# Nanobody variants against a PemK/MazF family toxin

The target was a bacterial type II toxin-antitoxin system toxin of the PemK/MazF family.

Target sequence: MKRGEVRWHTFKPPDKQRPVVILTRDSVIDYMDRITIAPITTTIRDIPTEVYLTPAHGVPRVSVVSLDNITTIQKHLIGRLITVLPPEKIDEIENAICFALGIDR

Starting nanobody (VHH), numbered sequentially along the chain: AVQLQASGGGFVQPGGSLRLSCAASGFTFSDDIWNWFRQAPGKEREFVSEIWYIGDRTYYADSVKGRFTISRDNSKNTVYLQMNSLRAEDTATYYCAKREYDEEEDDYNTYWGQGTQVTVSS

Backbone model:
């Protein structure tokens, strides 16, 4: 498991899944029981905290990574790998995180 | 409601082959993602393979890559798992599953089929 991977995550109820992006940095993932993620959703609001993904990026549907909904989940609830996002998408996600959290640089 | 029926399991010698089938009935939404999982006694259910309806993407667990092939026949609403070079560690109950996108909930629902037993032994 590495930062920038898209994986299945089972929310609730037991048979509901969503794709999520792994945000926790690679250097600490092996030591953590909980991992920070952002959900991937097809409910698109077209706002600066959303990053577009398409099936060309390896997701099942046209969707967005929602940085307004960053959360920490148990690592063992993270399922199999779907895809690895390219560096350009990681850069967009990092910018969207900064916007969502009010981090000006 | 989507109903899934897995079949084609059986007893086979190491190095042998089996072909599993999974047929679906009922209404389905536009995005179908089919999965094979397996569960050996006393172990957790593990991912085996996946195929997407759109884009023909396929995925395999590392333990089965190069030996198993997932395929589909959309005209029969059926998914197959061709299992070659079978090993004793492949002995398990094999389950098919279907992930359907729910537009109202913006989530994927997983529907599980009945399992079929595969036993690899000399």
């Amino acid at each position: 498991m590495k930062r920038g991977e898209v994986r299945w995550h089972t929310f609730k109820p037991p048979d509901k899944q969503r794709p999520v992006v792994i945000l926790t940095r690679d250097s600490v993932i092996d030591y953590m029981d909980r991992i920070t993620i952002a959900p991937i959703t097809t409910t698109i609001r077209d706002i600066p905290t959303e990053v577009y993904l398409t099936p060309a990026h390896g997701v099942p549907r046209v969707s967005v990574v929602s940085l307004d909904n960053i959360t920490t989940i148990q690592k063992h609830l993270i399922g199999r790998l779907i895809t690895v996002l390219p560096p350009e998408k990681i850069d967009e996600i990092e910018n969207a995180i900064c916007f969502a959290l009010g981090i000006d640089r | 409601a989507v109903q899934l029926q897995a079949s084609g399991g059986g007893f086979v010698q190491p190095g042998g082959s089996l072909r599993l089938s999974c047929a679906a009935s009922g209404f389905t939404f536009s995005d179908d993602i089919w999965n094979w999982f397996r569960q050996a006694p006393g172990k957790e259910r593990e991912f085996v393979s996946e195929i997407w309806y759109i884009g023909d993407r396929t995925y395999y667990a590392d333990s089965v890559k190069g030996r198993f092939t997932i395929s589909r026949d959309n005209s029969k609403n059926t998914v197959y798992l061709q299992m070659n070079s079978l090993r004793a560690e492949d002995t398990a109950t094999y389950y098919c599953a279907k992930r359907e996108y729910d537009e109202e909930e913006d989530d994927y629902n997983t529907y599980w089929g009945q399992g079929t037993q595969v036993t690899v032994s000399s």

All structures and changes in binding were computed, not measured.

## 1. E50->Y

The model suggested that E50->Y, in the binder's CDR2, left affinity lower than that of the parent sequence, here the starting design. The glutamate had rested against target R80 and formed a salt bridge with it. The variant could not be placed reliably on the target, so its contacts were unknown, but loss of the charge pair was a plausible cause. E50 was retained.

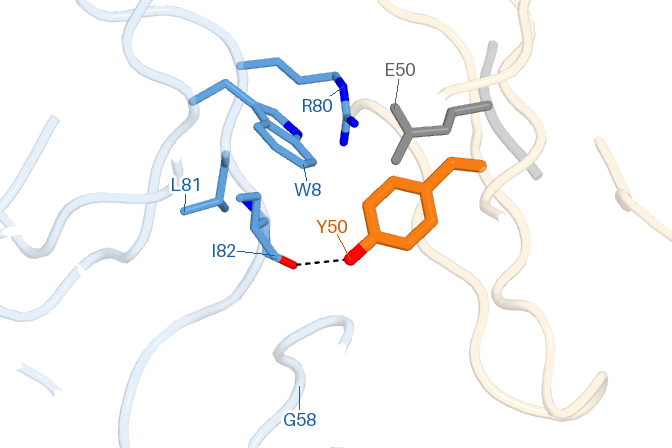
E50->Y with target W8, G58, R80, L81 and I82, showing the old side chain in gray, the new one in orange and target residues in blue. The close-ups each come from a single predicted structure, whose polar contacts are dashed; the text goes by what most predictions agree on, which may be fewer bonds.

## 2. I54->V

The CDR2 mutation I54->V seemed not to matter for predicted binding. Neither isoleucine nor the smaller valine made lasting contact with the target, so removing a carbon probably left the interface undisturbed. The parent sequence was kept.

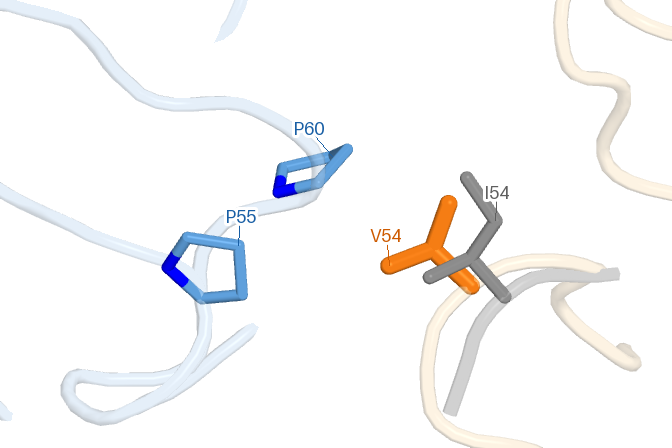
I54->V shown with target P55 and P60.

## 3. E105->D

Following E105->D in CDR3, the binder was expected to hold the target about as tightly as the parent sequence did. Glutamate had only grazed target K16 and R18, whereas aspartate formed a salt bridge with K16 and hydrogen-bonded to R18 through its own backbone. These added contacts brought no evident benefit, and E105 stayed.

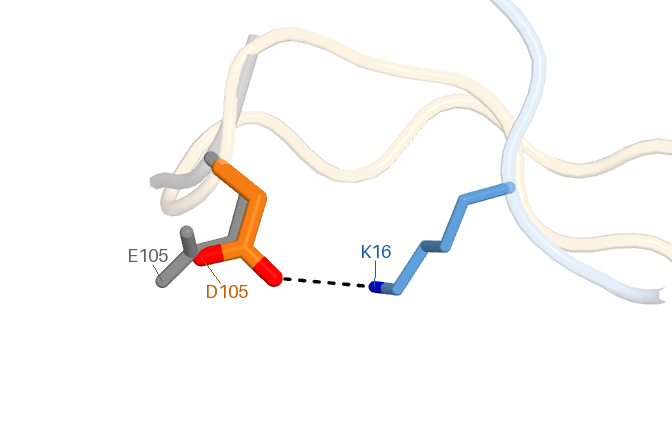
E105->D shown with target K16.

## 4. E105->Q

Introducing E105->Q kept the binder's computed affinity roughly level. The neutral glutamine made a backbone hydrogen bond to target R18, in place of the glutamate's faint contacts with K16 and R18. A negative charge therefore appeared dispensable here, and the mutation was not adopted.

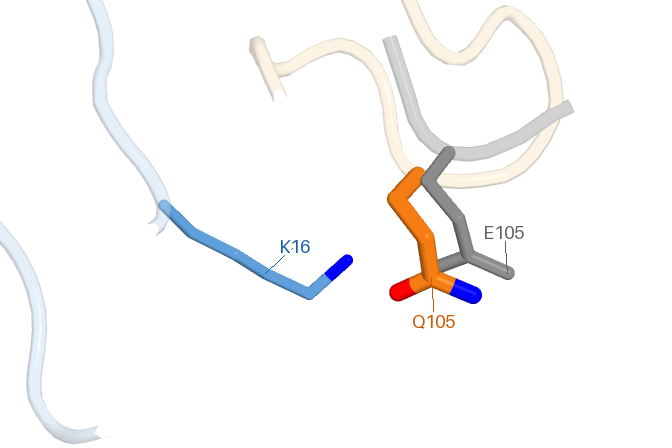
E105->Q shown with target K16.

## 5. E50->F

In this binder, E50->F sharply reduced predicted binding. Phenylalanine offered neither a charge nor a polar group to replace the salt bridge to target R80, and no dependable bound structure emerged. Together with the tyrosine result, this suggested that a bulky, uncharged ring was a poor substitute for the acid. E50 again remained.

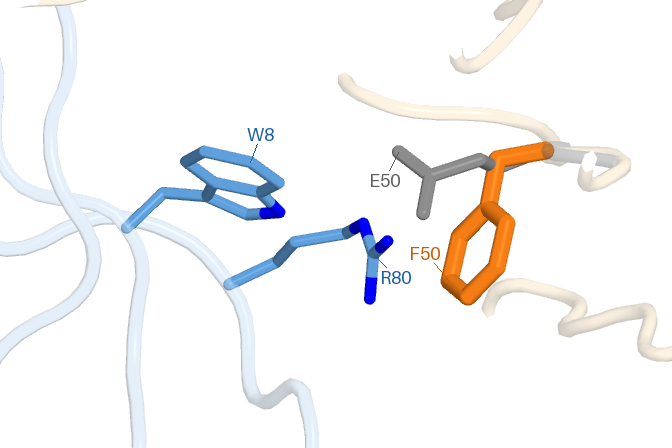
E50->F with target W8 and R80, the variant superimposed on the earlier design's pose.

## 6. D106->Y

When D106->Y was made in CDR3, the binder was predicted to bind the target worse. Aspartate had hydrogen-bonded to target T41, T42 and T43, including the backbone of T42 and T43, while its own backbone bonded to target R18. The variant's placement was uncertain, but a large ring seemed unlikely to reproduce the fit of a compact carboxylate among these threonines. The mutation was discarded.

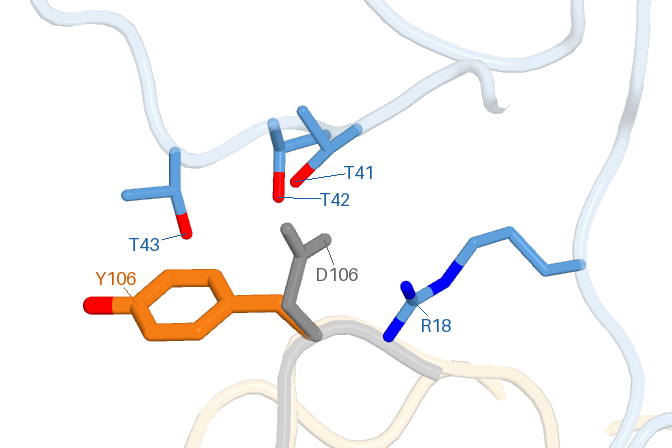
D106->Y shown with target R18, T41, T42 and T43.

## 7. D31->A

The model suggested that D31->A in CDR1 left affinity about where it was. Alanine gave up the salt bridge to target R61 and found no stable partner, and binder D106 lost its bond to the backbone of target T43. However, the neighboring binder residue D32 now paired with R61, which may have compensated. The parent sequence was unchanged.

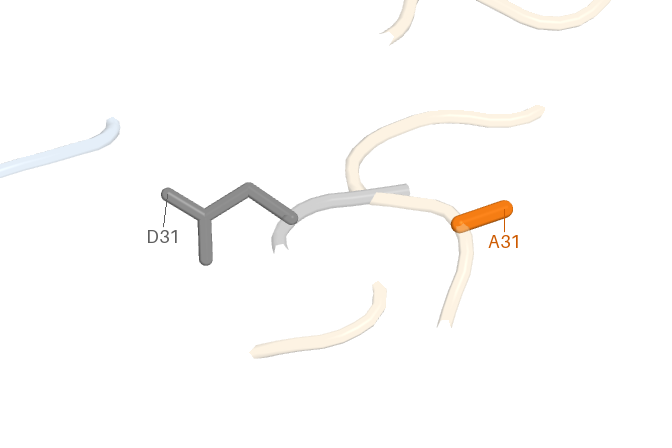
D31->A with the old binder superimposed on the new pose and no target residue near enough to draw.

## 8. R99->Y

The CDR3 mutation R99->Y seemed to help predicted binding greatly. Arginine had lain against target W8. Tyrosine preserved that contact, extended the packing to target Q17 and R80, and hydrogen-bonded to R80. Binder N35 also gained a hydrogen bond to R80, binder Y108 settled against Q17, and binder T110 added a bond to the backbone of target D15, although binder E50 and Y59 no longer packed against R80.

The ring probably filled this site better while removing a positive charge from the vicinity of a target arginine. This variant became the parent sequence.

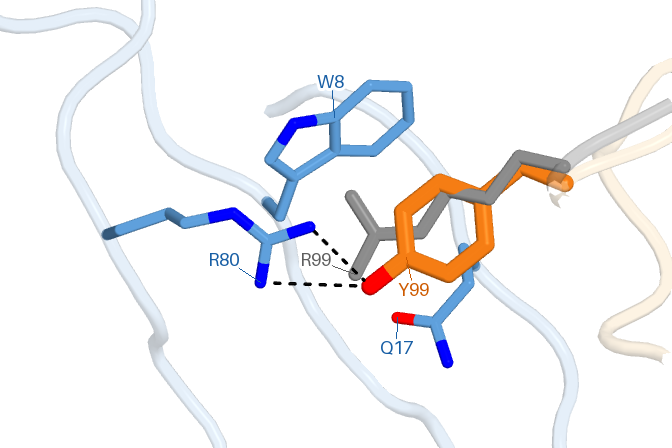
R99->Y shown with target W8, Q17 and R80.

## 9. D107->G

Following D107->G in CDR3, the binder was expected to bind more tightly. In the parent sequence, aspartate had leaned on target F11 and formed salt bridges with target K16 and R18, whereas glycine only brushed F11, Q17 and R18. Binder E105 gained a salt bridge to target K12, but binder D106 lost some contact with target T42 and T43, and binder T110 lost its hydrogen bond to target Q17.

The contacts alone did not explain the gain; glycine may have let the loop adopt a less strained shape. The mutation was carried forward alongside Y99.

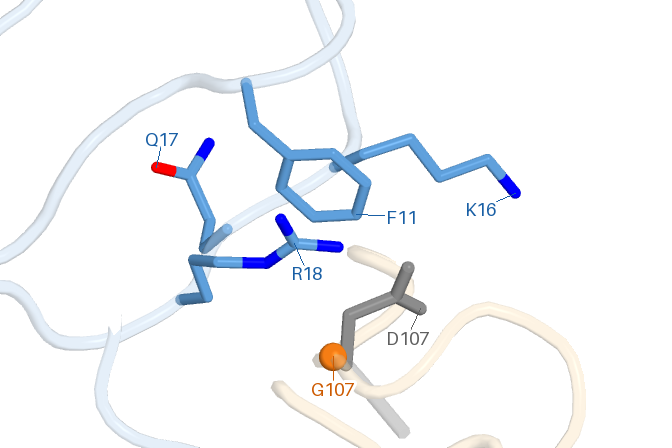
D107->G shown with target F11, K16, Q17 and R18.

## 10. Y101->F

Introducing Y101->F into CDR3 kept modelled affinity essentially unchanged. Phenylalanine still sat against target T42 and R61 but lacked the hydroxyl that had bonded to T42, and binder D106 lost its hydrogen bond to target T41. The hydroxyl thus appeared to contribute little. Y101 was retained.

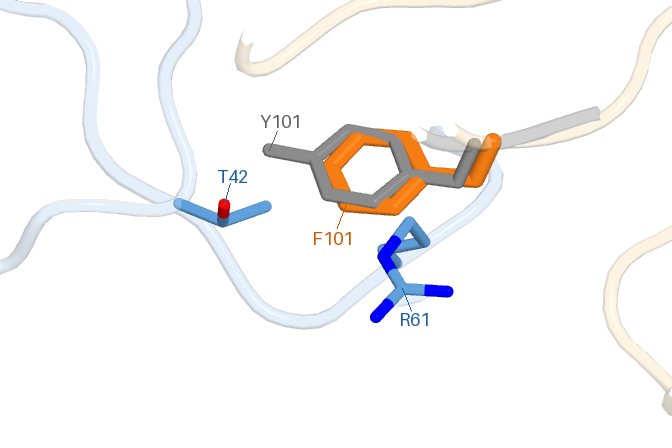
Y101->F shown with target T42 and R61.

## 11. G107->Q

The model suggested that G107->Q left affinity lower than before. Glutamine pressed against target F11, which glycine had hardly reached. Binder E103 gained a salt bridge to target R61 and binder T110 regained its bond to target Q17, while binder E105 lost its pairing with target K12 and binder N109 stopped packing against target K16. This redistribution suggested that a side chain here shifted the loop unfavorably. G107 stayed.

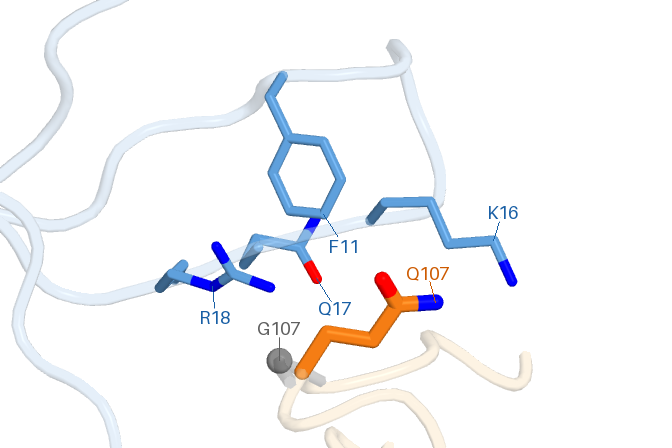
G107->Q shown with target F11, K16, Q17 and R18.

## 12. G55->N

The CDR2 mutation G55->N seemed to make little difference to computed binding. Glycine had made no persistent contact, and asparagine merely skimmed target P55, consistent with a position at the rim of the interface. The mutation was not kept.

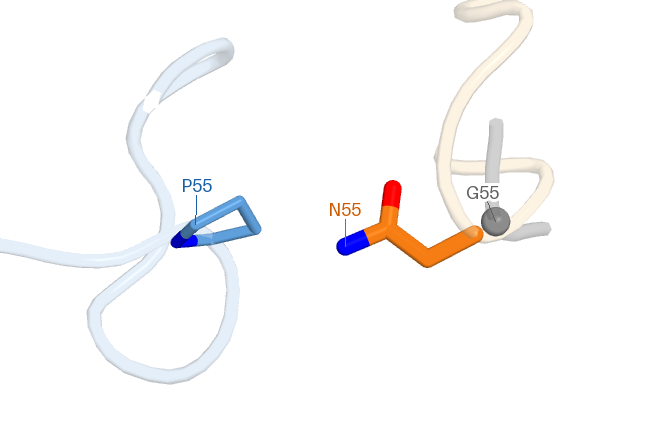
Binder G55->N shown with target P55.

## 13. D31->Q

Following D31->Q, the binder was predicted to bind about as tightly as the parent sequence. Glutamine exchanged the salt bridge to target R61 for glancing contact with target P60 and R61. As with alanine, the charge seemed expendable, perhaps because exposed salt bridges compete with water. D31 remained.

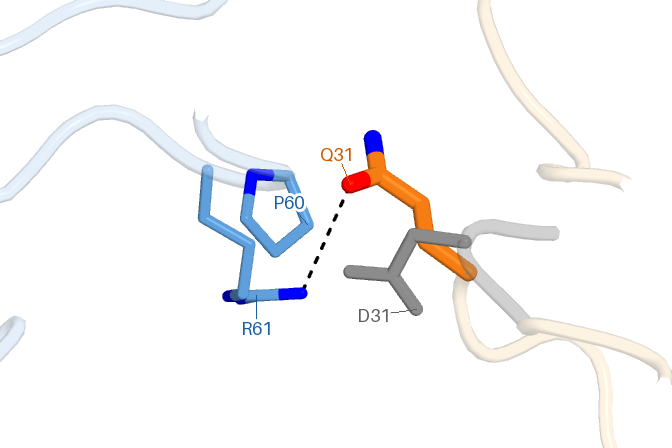
D31->Q shown with target P60 and R61.

## 14. Y108->G

The CDR3 mutation Y108->G seemed to hurt predicted binding severely. Tyrosine had nestled against target W8, Q17 and P60, and glycine preserved only the hydrogen bonding between its backbone and that of Q17. Binder Y59, Y99 and E105 also lost interactions with target I82, R80 and R18, respectively. New hydrogen bonds from binder R57, Y99 and T110 evidently did not compensate, suggesting that the ring anchored the loop. Y108 was retained.

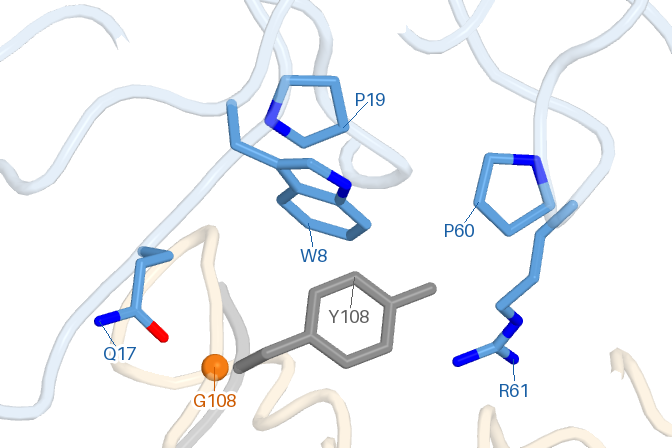
Y108->G shown with target W8, Q17, P19, P60 and R61.

## 15. N109->E

Following N109->E in CDR3, expected binding matched that of the parent sequence fairly closely. Both side chains lay along target K16, with glutamate turning the hydrogen bond into a salt bridge. The cost of stripping water from the new charge may have offset its attraction. The parent sequence was kept.

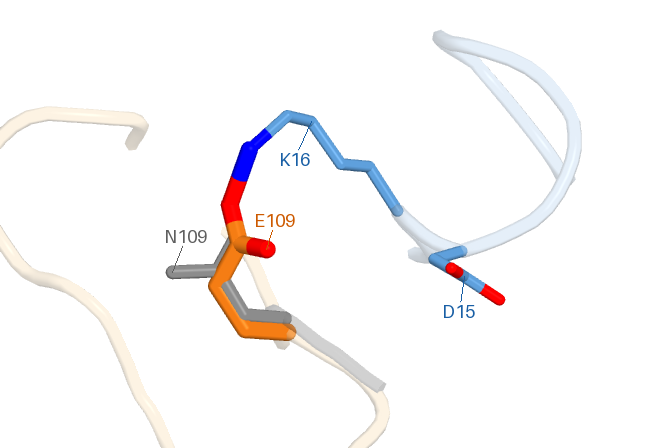
N109->E shown with target D15 and K16.

## 16. G107->V

Introducing G107->V lowered the binder's predicted affinity. Valine, like glutamine, made firmer contact with target F11. However, binder N35 and Y99 lost their hydrogen bonds to target R80, and binder Y59 lost its bond to the backbone of target I82. Binder E50, R57 and Y59 gained contacts with target W8, P55 and R80, respectively.

Glycine had now outranked aspartate, glutamine and valine, which pointed to a need for flexibility or minimal bulk. G107 was retained.

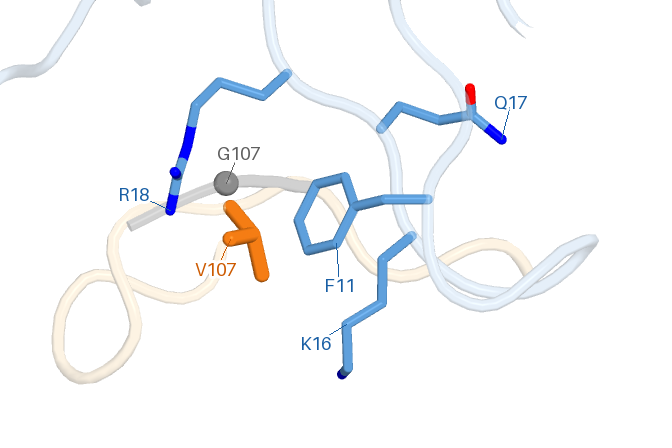
G107->V shown with target F11, K16, Q17 and R18.

## 17. E50->D

In this binder, E50->D boosted modelled binding. Aspartate maintained the salt bridge to target R80 and also packed against it, which glutamate no longer did in the parent sequence. Binder Y59 traded its contacts with target I82 for packing against R80, while binder R57 left target G58 and bonded to the backbone of I82. Unlike the aromatic replacements, aspartate preserved the charge, and its shorter reach may have allowed a closer fit. The mutation was adopted.

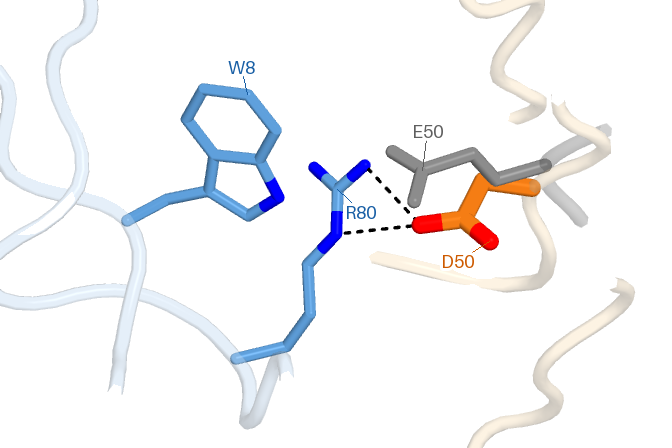
E50->D shown with target W8 and R80.

## Final design and target preferences

The best design combined E50->D, R99->Y and D107->G. It had a confidently modelled interface and was predicted to bind far better than the starting design.

Final sequence: AVQLQASGGGFVQPGGSLRLSCAASGFTFSDDIWNWFRQAPGKEREFVSDIWYIGDRTYYADSVKGRFTISRDNSKNTVYLQMNSLRAEDTATYYCAKYEYDEEEDGYNTYWGQGTQVTVSS

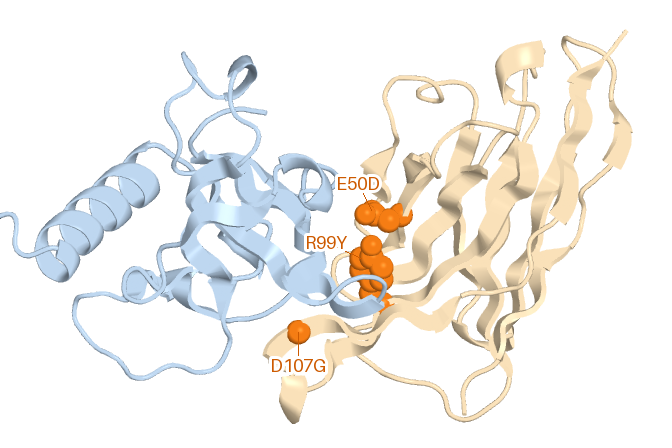
The whole final complex, with the target in pale blue, the binder in pale orange and side chains that differ from the start as orange spheres.

The predictions favored a binder built around target W8, Q17 and R80. Tyrosines at binder positions 99 and 108 covered this surface, and an acid at position 50, preferably aspartate, paired with R80. In CDR3, aspartate at 106 suited the target's T41 to T43 stretch, and glycine was preferred at 107. Binder I33, F47 and W52 supplied further packing but were not varied.

Binder positions 31, 54, 55, 101, 105 and 109 tolerated the substitutions tried, and added salt bridges to target K16 brought no computed advantage. The predictions argued against aromatic residues at 50, tyrosine at 106, arginine at 99, any of the tested side chains at 107, and removal of the ring at 108.